Antibody design against a LuxR-related regulator

The target was a LuxR C-terminal-related transcriptional regulator from Streptomycetaceae, possibly one domain of it.

Target sequence: MTHDHLDRLRIAADRTKGLSRRRAEVLDLIGKDFSNQEIAALLQIEERTVKAHTAALFEQLGVGSRIQLAQAALLCRLEDCT

Starting Fv, numbered sequentially along each chain: VH: EVQLVESGGGLVQPGGSLRLSCAASGFDIGRANIHWVRQAPGKGLEWLGEIFAKIGTTDYADSVKGRFTISADTSKNTAYLQMNSLRAEDTAVYYCARSFGSFGRKYLDYWGQGTLVTVSS VL: DIQMTQSPSSLSASVGDRVTITCRASQDIDDDLAWYQQKPGKAPKLLIYSASTLQSGVPSRFSGSGSGTDFTLTISSLQPEDFATYYCQQGYNRRPTFGQGTKVEIK

This is the structural model for those sequences.
């Protein structure tokens, strides 16, 4: 495990404080291992809207993969960052 | 079809202990938060605590912290409420309920039928 | 903890009446408010989440409004099956809390 990977996840977890409500909901469900289609059904929105939120999450949290989004969500839960 | 079924309620003496179970079906509790909520006879709803079963993190209401412990066994799709040092004021119907929100938006979309705990001499 | 105060504690109304129940939070909770219906001997049922979004299967005569600290549940035309106790609940922070409930009785 590299310092850079862990540092990026901690920064991403801290950045969750600035998320819009909808993006926080999407991130939370990614951390619970839901697919975009499942998230769309749970939030009663279109899957393309979930994809747009996911793309914004990559940019806003500074991570490059869905796995890193999930890791950031779980780390935030463990550290109680919201 | 989502279901939650509480069990383990009954009559217990003050100072006693009791363990409640919340058996879930139709969803994976590792994808959810499971909450315990109680309602004393003729009274309102009181949130007691929650667990995010995937990683085992918990939170508790001040009124039960230190006496009640929430746990989960994801392999059995079941959450538990261990109640110790029971008092008469713990007499209530105990519900378990599900939410998906961890960072806010904690809405309880499915509830079990409840199980009665009576604490009496 | 965020205190949730409902008003009134109880009310009586006739079938067809417009019923309004209010809920006040002790601090700004954005729109993180849910409403539940509970009939005697039954578990609570989620009616509304995010202050104004109806849960699937809930009749359109139910509506919710508000943000910040003041919230309202409205039943536009009371039906006999709406005789129940109603609770608000904030989901804003880590420790959800409920209002004390409002009992709706049919005259």
């Amino acid at each position: 495990m590299t310092h850079d990977h862990l540092d990026r996840l901690r920064i991403a977890a801290d950045r969750t404080k600035g998320l819009s409500r909808r993006r926080a909901e999407v991130l939370d469900l990614i951390g619970k291992d839901f697919s975009n289609q499942e998230i769309a059904a749970l939030l009663q929105i279109e899957e393309r809207t979930v994809k747009a939120h996911t793309a914004a999450l990559f940019e806003q949290l500074g991570v490059g993969s869905r796995i890193q989004l999930a890791q950031a969500a779980l780390l935030c839960r463990l550290e109680d960052c919201t | 079809e989502v279901q939650l079924v509480e069990s383990g309620g009954g009559l217990v003496q003050p100072g006693g202990s009791l363990r409640l179970s919340c058996a879930a079906s139709g969803f994976d509790i590792g994808r959810a938060n499971i909450h315990w909520v109680r309602q004393a006879p003729g009274k309102g709803l009181e949130w007691l605590g929650e667990i995010f079963a995937k990683i085992g993190t918990t939170d508790y209401a001040d009124s039960v912290k230190g006496r009640f412990t929430i746990s989960a066994d994801t392999s059995k799709n079941t959450a538990y409420l261990q109640m110790n040092s029971l008092r008469a004021e713990d007499t209530a119907v105990y519900y378990c309920a599900r939410s998906f929100g961890s960072f806010g938006r904690k809405y309880l979309d499915y509830w079990g039928q409840g199980t009665l705990v009576t604490v009496s001499s | 903890d965020i205190q949730m105060t409902q008003s009134p504690s109880s009310l009586s109304a006739s079938v067809g009446d417009r019923v309004t129940i209010t809920c006040r939070a002790s601090q700004d909770i954005d729109d993180d408010l849910a409403w539940y219906q509970q009939k005697p001997g039954k578990a609570p049922k989620l009616l509304i989440y995010s202050a104004s979004t109806l849960q699937s299967g809930v009749p359109s005569r139910f509506s919710g409004s508000g943000s910040g600290t003041d919230f309202t549940l409205t039943i536009s035309s009371l039906q006999p099956e709406d005789f129940a106790t109603y609770y608000c609940q904030q989901g804003y922070n880590r420790r959800p809390t409920f209002g004390q409930g409002t009992k709706v009785e049919i005259k």

Nothing was measured: all structures and binding effects here are predictions.

The first trial swapped H:threonine 57 to tyrosine in CDR-H2 (H: and L: mark the antibody's heavy and light chains; unprefixed residue numbers are the target's). The threonine had hydrogen-bonded to Arg77. Computed binding went down. The variant had no reliable pose, leaving the cause unclear.

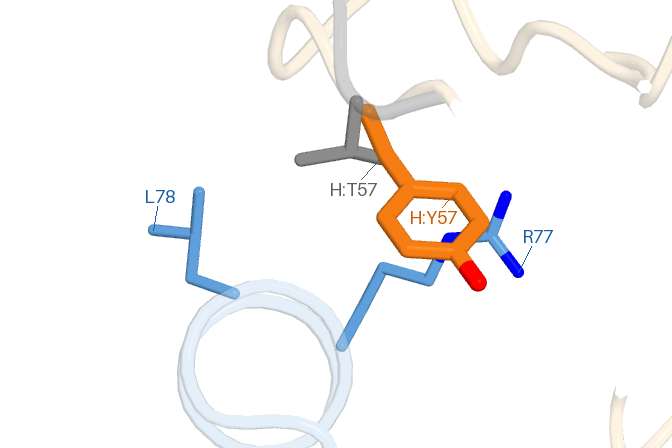
H:threonine 57 to tyrosine, overlaid on the earlier pose near Arg77 and Leu78, with the old side chain gray, the new orange and target residues blue. Only one of the repeated predictions is pictured each time, with dashes for its possible hydrogen bonds; a bond that most other predictions lack is treated as absent in the text.

Next came H:arginine 105 to proline in CDR-H3. The arginine had formed a salt bridge with Glu25 and lain against Arg21, despite their like charges. Computed binding fell, and the pose became uncertain. Proline cannot make that bridge and may also have strained the loop.

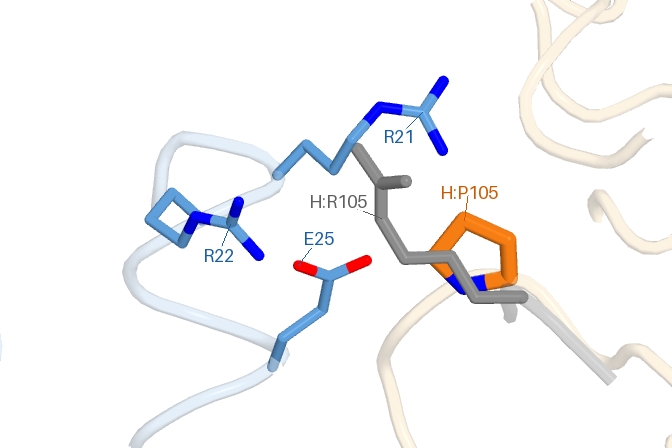
H:arginine 105 to proline, with Arg21, Arg22 and Glu25.

The third trial changed L:proline 96 to phenylalanine, at a CDR-L3 position without lasting target contact. Computed binding went down. No dependable pose emerged, and the contacts offered no explanation.

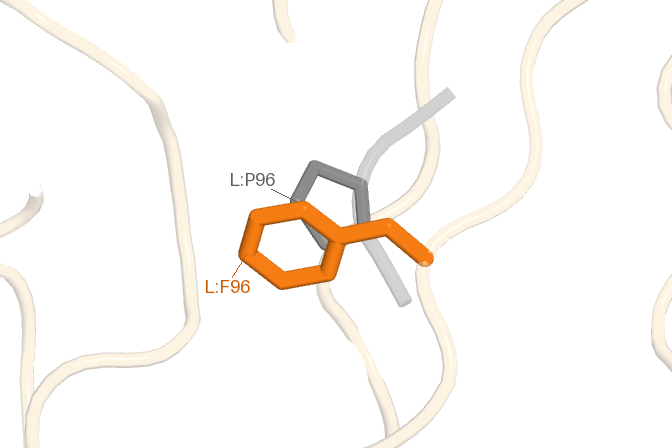
L:proline 96 to phenylalanine, with no target residue near enough to draw.

Two CDR-H3 swaps followed, H:phenylalanine 100 to glutamine and H:arginine 105 to glutamine. The ring had rested on Leu29, Phe34 and Leu42, with its backbone hydrogen-bonded to Lys32, while the arginine paired with Glu25. Computed binding dropped, and the antibody could not be placed reliably. Losing either the hydrophobic packing or the charge could have been responsible.

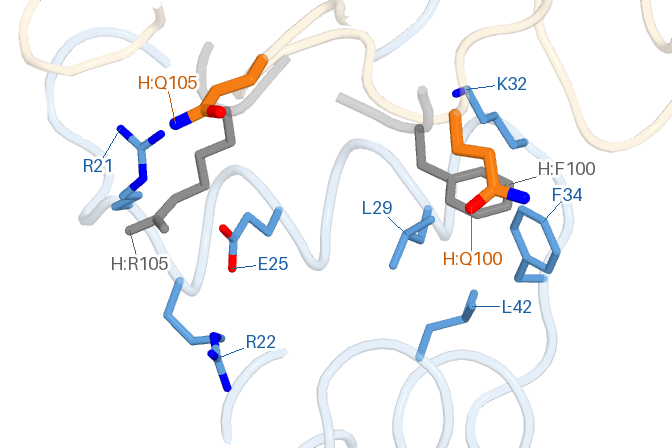
H:phenylalanine 100 and H:arginine 105 to glutamine, with Glu25, Leu29, Phe34, Leu42 and neighbors.

The fifth trial combined H:glycine 101 to leucine with L:arginine 94 to serine. The CDR-H3 glycine had only grazed Asp28 and Lys32; the CDR-L3 arginine had a salt bridge with Asp80. Computed binding went up sharply, and this design became the current lead. H:Leu101 lay against helix residues Glu25, Asp28 and Leu29, plausibly filling space that glycine left empty. L:Ser94 made no persistent contact, and a bridge from H:Glu50 to Arg77 disappeared. This trial alone could not apportion the gain.

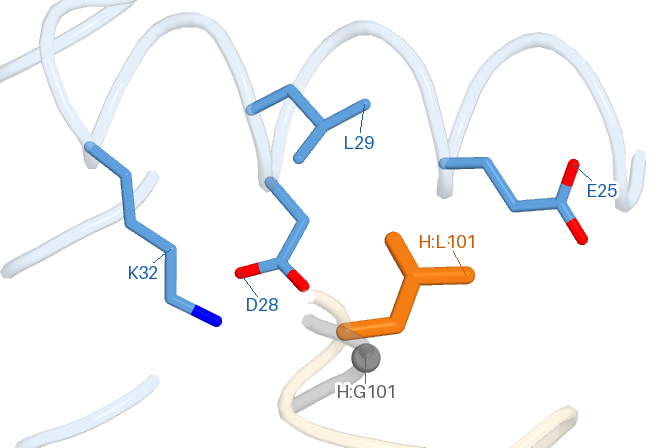
H:glycine 101 to leucine, with Glu25, Asp28, Leu29 and Lys32.

In CDR-H1, the next swap was H:asparagine 33 to aspartate, where the amide had hydrogen-bonded to Lys32. Computed binding rose, and the swap joined the current lead. H:Asp33 formed salt bridges with both Lys32 and Arg77, although H:Arg105 stopped packing against Glu25. A negative charge of nearly unchanged shape probably suited the two basic neighbors.

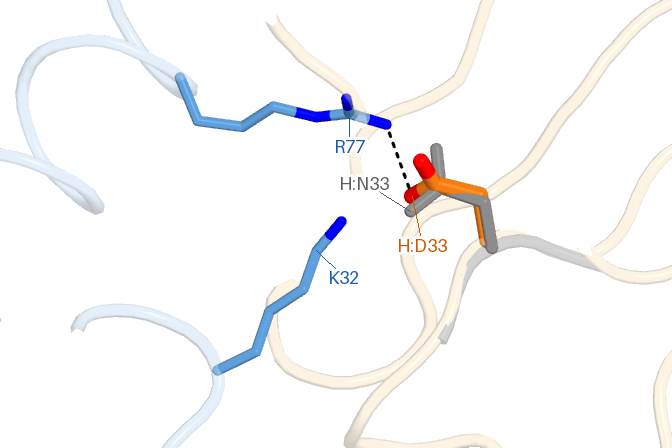
H:asparagine 33 to aspartate, with Lys32 and Arg77.

The seventh trial paired H:arginine 31 to leucine with H:phenylalanine 103 to tyrosine. The CDR-H1 arginine had bridged to Glu38, touched Phe34 and hydrogen-bonded to the backbone of the target's Asp33. The CDR-H3 phenylalanine had met Asp28 through packing and a backbone hydrogen bond. Computed binding went down steeply, with no trustworthy pose. Leucine cannot supply arginine's polar contacts, but tyrosine's added hydroxyl might also have fitted poorly.

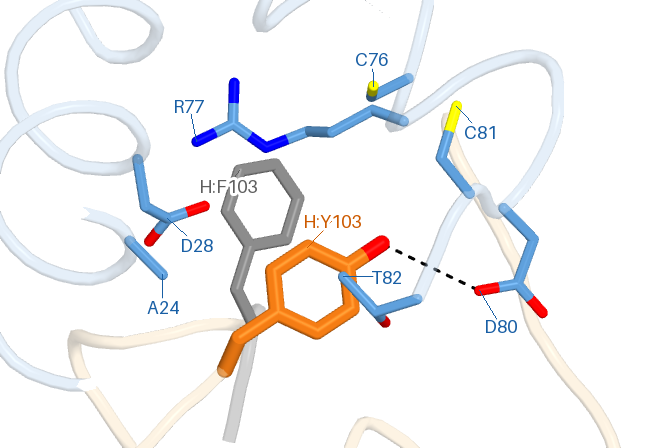
H:phenylalanine 103 to tyrosine, with Ala24, Asp28, Cys76, Arg77 and neighbors.

Then came H:serine 102 to glutamate in CDR-H3. The serine had hydrogen-bonded to Lys32 and Arg77 and, through its backbone, to Asp28. Computed binding declined. Glutamate kept the backbone bond and gained a salt bridge with Arg77, but lost the bond to Lys32. It may have been too long for the site, or too close in charge to Asp28.

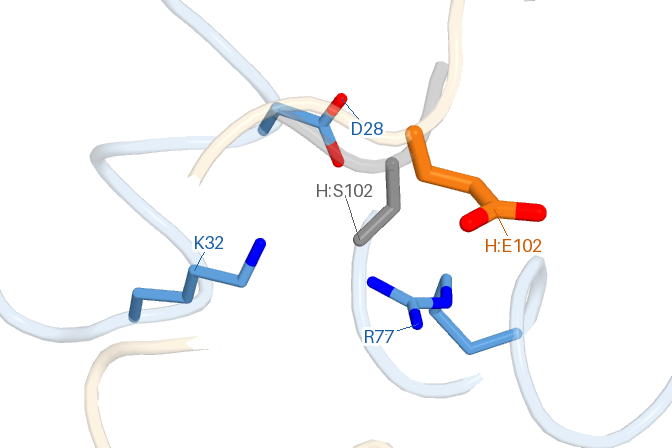
H:serine 102 to glutamate, with Asp28, Lys32 and Arg77.

The ninth trial repeated H:threonine 57 to tyrosine on the current lead, where the threonine now rested against Leu78. Computed binding went up, and the tyrosine was carried forward. It packed against Arg77, whose flat, charged end suits an aromatic ring. Elsewhere, H:Asp33 lost its bridge to Lys32 and L:Tyr49 its hydrogen bond to Gln44, while H:Arg105 was no longer close to the like-charged Arg22. The reversal from the first trial may have arisen because threonine no longer had a hydrogen bond to give up.

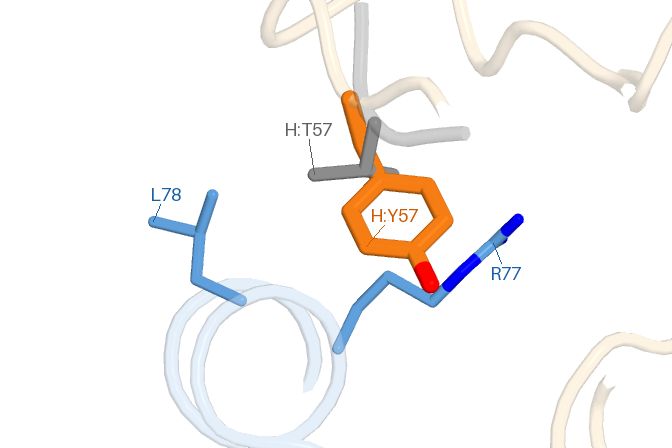
H:threonine 57 to tyrosine, with Arg77 and Leu78.

Another pair followed, H:arginine 31 to tyrosine and H:leucine 101 to phenylalanine. The arginine had contacted Phe34 and Glu38, and the leucine Glu25, Asp28 and Leu29. Computed binding fell a long way. H:Tyr31 kept Phe34 but lost the Glu38 bridge, while H:Phe101 kept the leucine's contacts and added Leu43. CDR-H2 gained contacts with the target's Asp33 and Phe34, but H:Phe52 left Leu74 and Arg77, and H:Lys54 left Leu74. Either the missing charge or the added bulk could have shifted the fit.

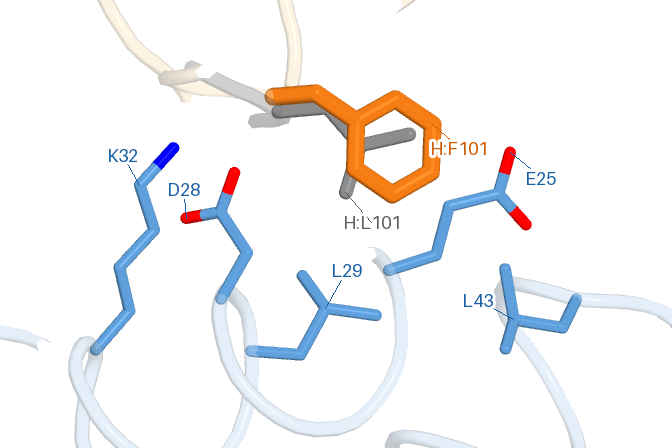
H:leucine 101 to phenylalanine, with Glu25, Asp28, Leu29, Lys32 and Leu43.

The eleventh trial made H:aspartate 33 to asparagine together with H:phenylalanine 103 to histidine. The aspartate had paired with Arg77, and the ring had nestled among Asp28, Ala73, Cys76, Arg77 and Thr82. Computed binding dropped heavily, and the pose was unreliable. Undoing the earlier charge gain probably contributed, and a smaller, more polar ring may have added to the loss.

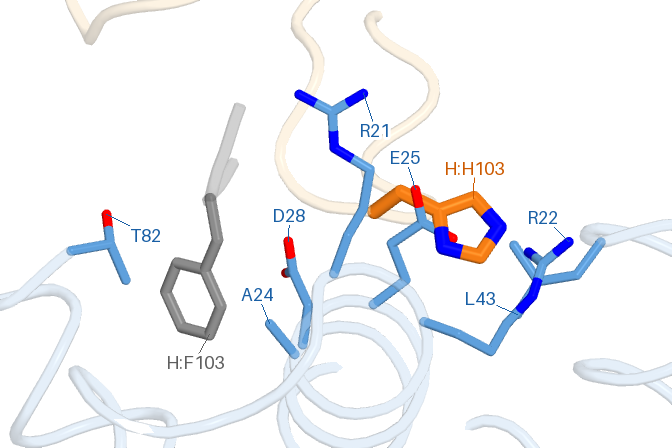
H:phenylalanine 103 to histidine, overlaid on the earlier pose, with Arg21, Ala24, Glu25, Asp28 and neighbors.

Next, L:serine 94 to arginine restored the starting residue where serine only brushed Asp80. Computed binding stayed about level, so the current lead kept serine. The Asp80 salt bridge returned, evidently adding little. This pointed to H:Leu101 as the main source of the fifth trial's gain.

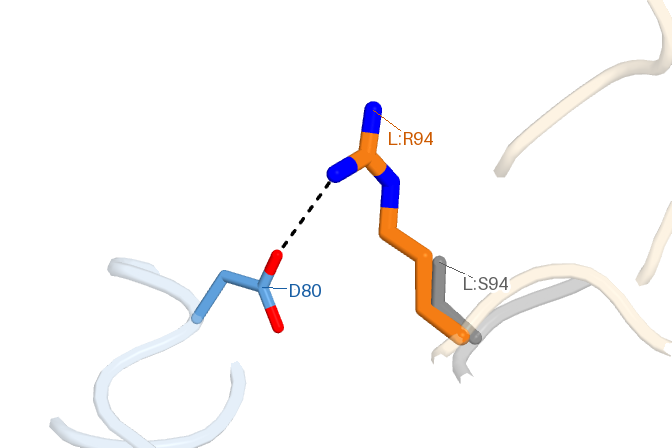
L:serine 94 to arginine, with Asp80.

The thirteenth trial changed H:serine 102 to valine, where the serine still hydrogen-bonded to Lys32 and Arg77. Computed binding went down sharply. Valine kept the backbone bond to Asp28 and the packing against Arg77, but lost both other hydrogen bonds. H:Asp33 regained its Lys32 bridge, while H:Lys54 lost one to the target's Asp33 and H:Phe103 traded Arg77 for Ala24. Together with the glutamate result, this suggested that the site needed a small polar side chain.

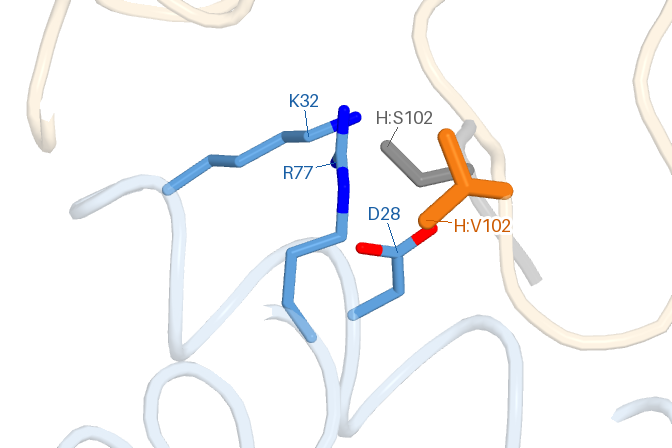
H:serine 102 to valine, with Asp28, Lys32 and Arg77.

In CDR-L2, L:threonine 53 to isoleucine altered a residue with no regular target contact. Computed binding was essentially unchanged, and the current lead stood. Isoleucine found no stable partner either, which probably explained the indifference.

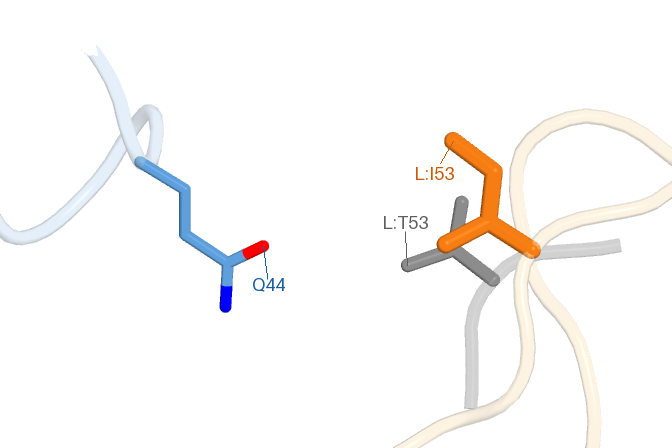
L:threonine 53 to isoleucine, with Gln44.

The fifteenth trial swapped H:phenylalanine 103 to isoleucine, replacing the ring that touched Asp28, Ala73, Cys76, Arg77 and Thr82. Computed binding went down. Isoleucine kept the backbone bond to Asp28 and most of the packing, but no longer reached Ala73 or Arg77. Hydrophobicity alone was apparently insufficient without the ring's breadth.

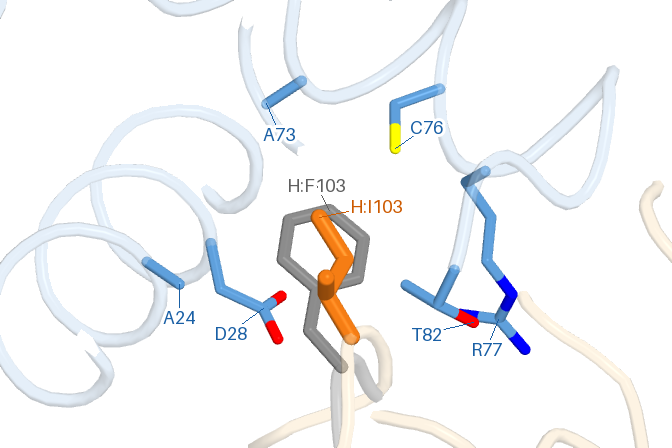
H:phenylalanine 103 to isoleucine, with Ala24, Asp28, Ala73, Cys76, Arg77 and Thr82.

The best design overall came from the ninth trial and carried H:Asp33, H:Tyr57, H:Leu101 and L:Ser94. Its computed binding was far above the start's, with a confidently predicted interface.

Final sequences: VH: EVQLVESGGGLVQPGGSLRLSCAASGFDIGRADIHWVRQAPGKGLEWLGEIFAKIGYTDYADSVKGRFTISADTSKNTAYLQMNSLRAEDTAVYYCARSFLSFGRKYLDYWGQGTLVTVSS VL: DIQMTQSPSSLSASVGDRVTITCRASQDIDDDLAWYQQKPGKAPKLLIYSASTLQSGVPSRFSGSGSGTDFTLTISSLQPEDFATYYCQQGYNSRPTFGQGTKVEIK

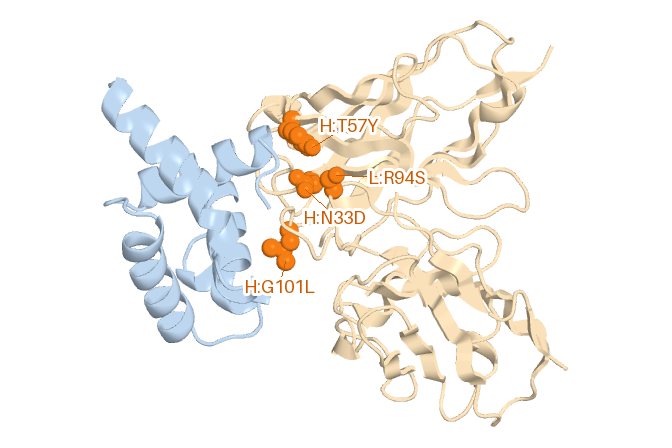
The final complex, target pale blue and antibody pale orange, with changed side chains as orange spheres.

The predictions favored an interface centered on CDR-H3: leucine at H:101 against Glu25, Asp28 and Leu29, serine at H:102 bonding to Lys32 and Arg77, and phenylalanine at H:103 reaching Ala73 and Cys76. H:Phe100 covered Phe34 and Leu42, though it was never changed alone. Around Arg77, they favored an acid at H:33 and, once the other swaps were present, tyrosine at H:57, alongside the untested H:Glu50, H:Phe52 and H:Ile55.

They also supported keeping H:Arg105 opposite Glu25 and, less certainly, H:Arg31 opposite Glu38. L:Asp30, L:Asp31 and L:Asp32 paired with Arg21 but were untested, while the swaps at L:53 and L:94 mattered little. The changes to avoid, on these predictions, were a long acid or a hydrophobe at H:102, loss of the ring at H:103, proline at H:105 and phenylalanine at L:96.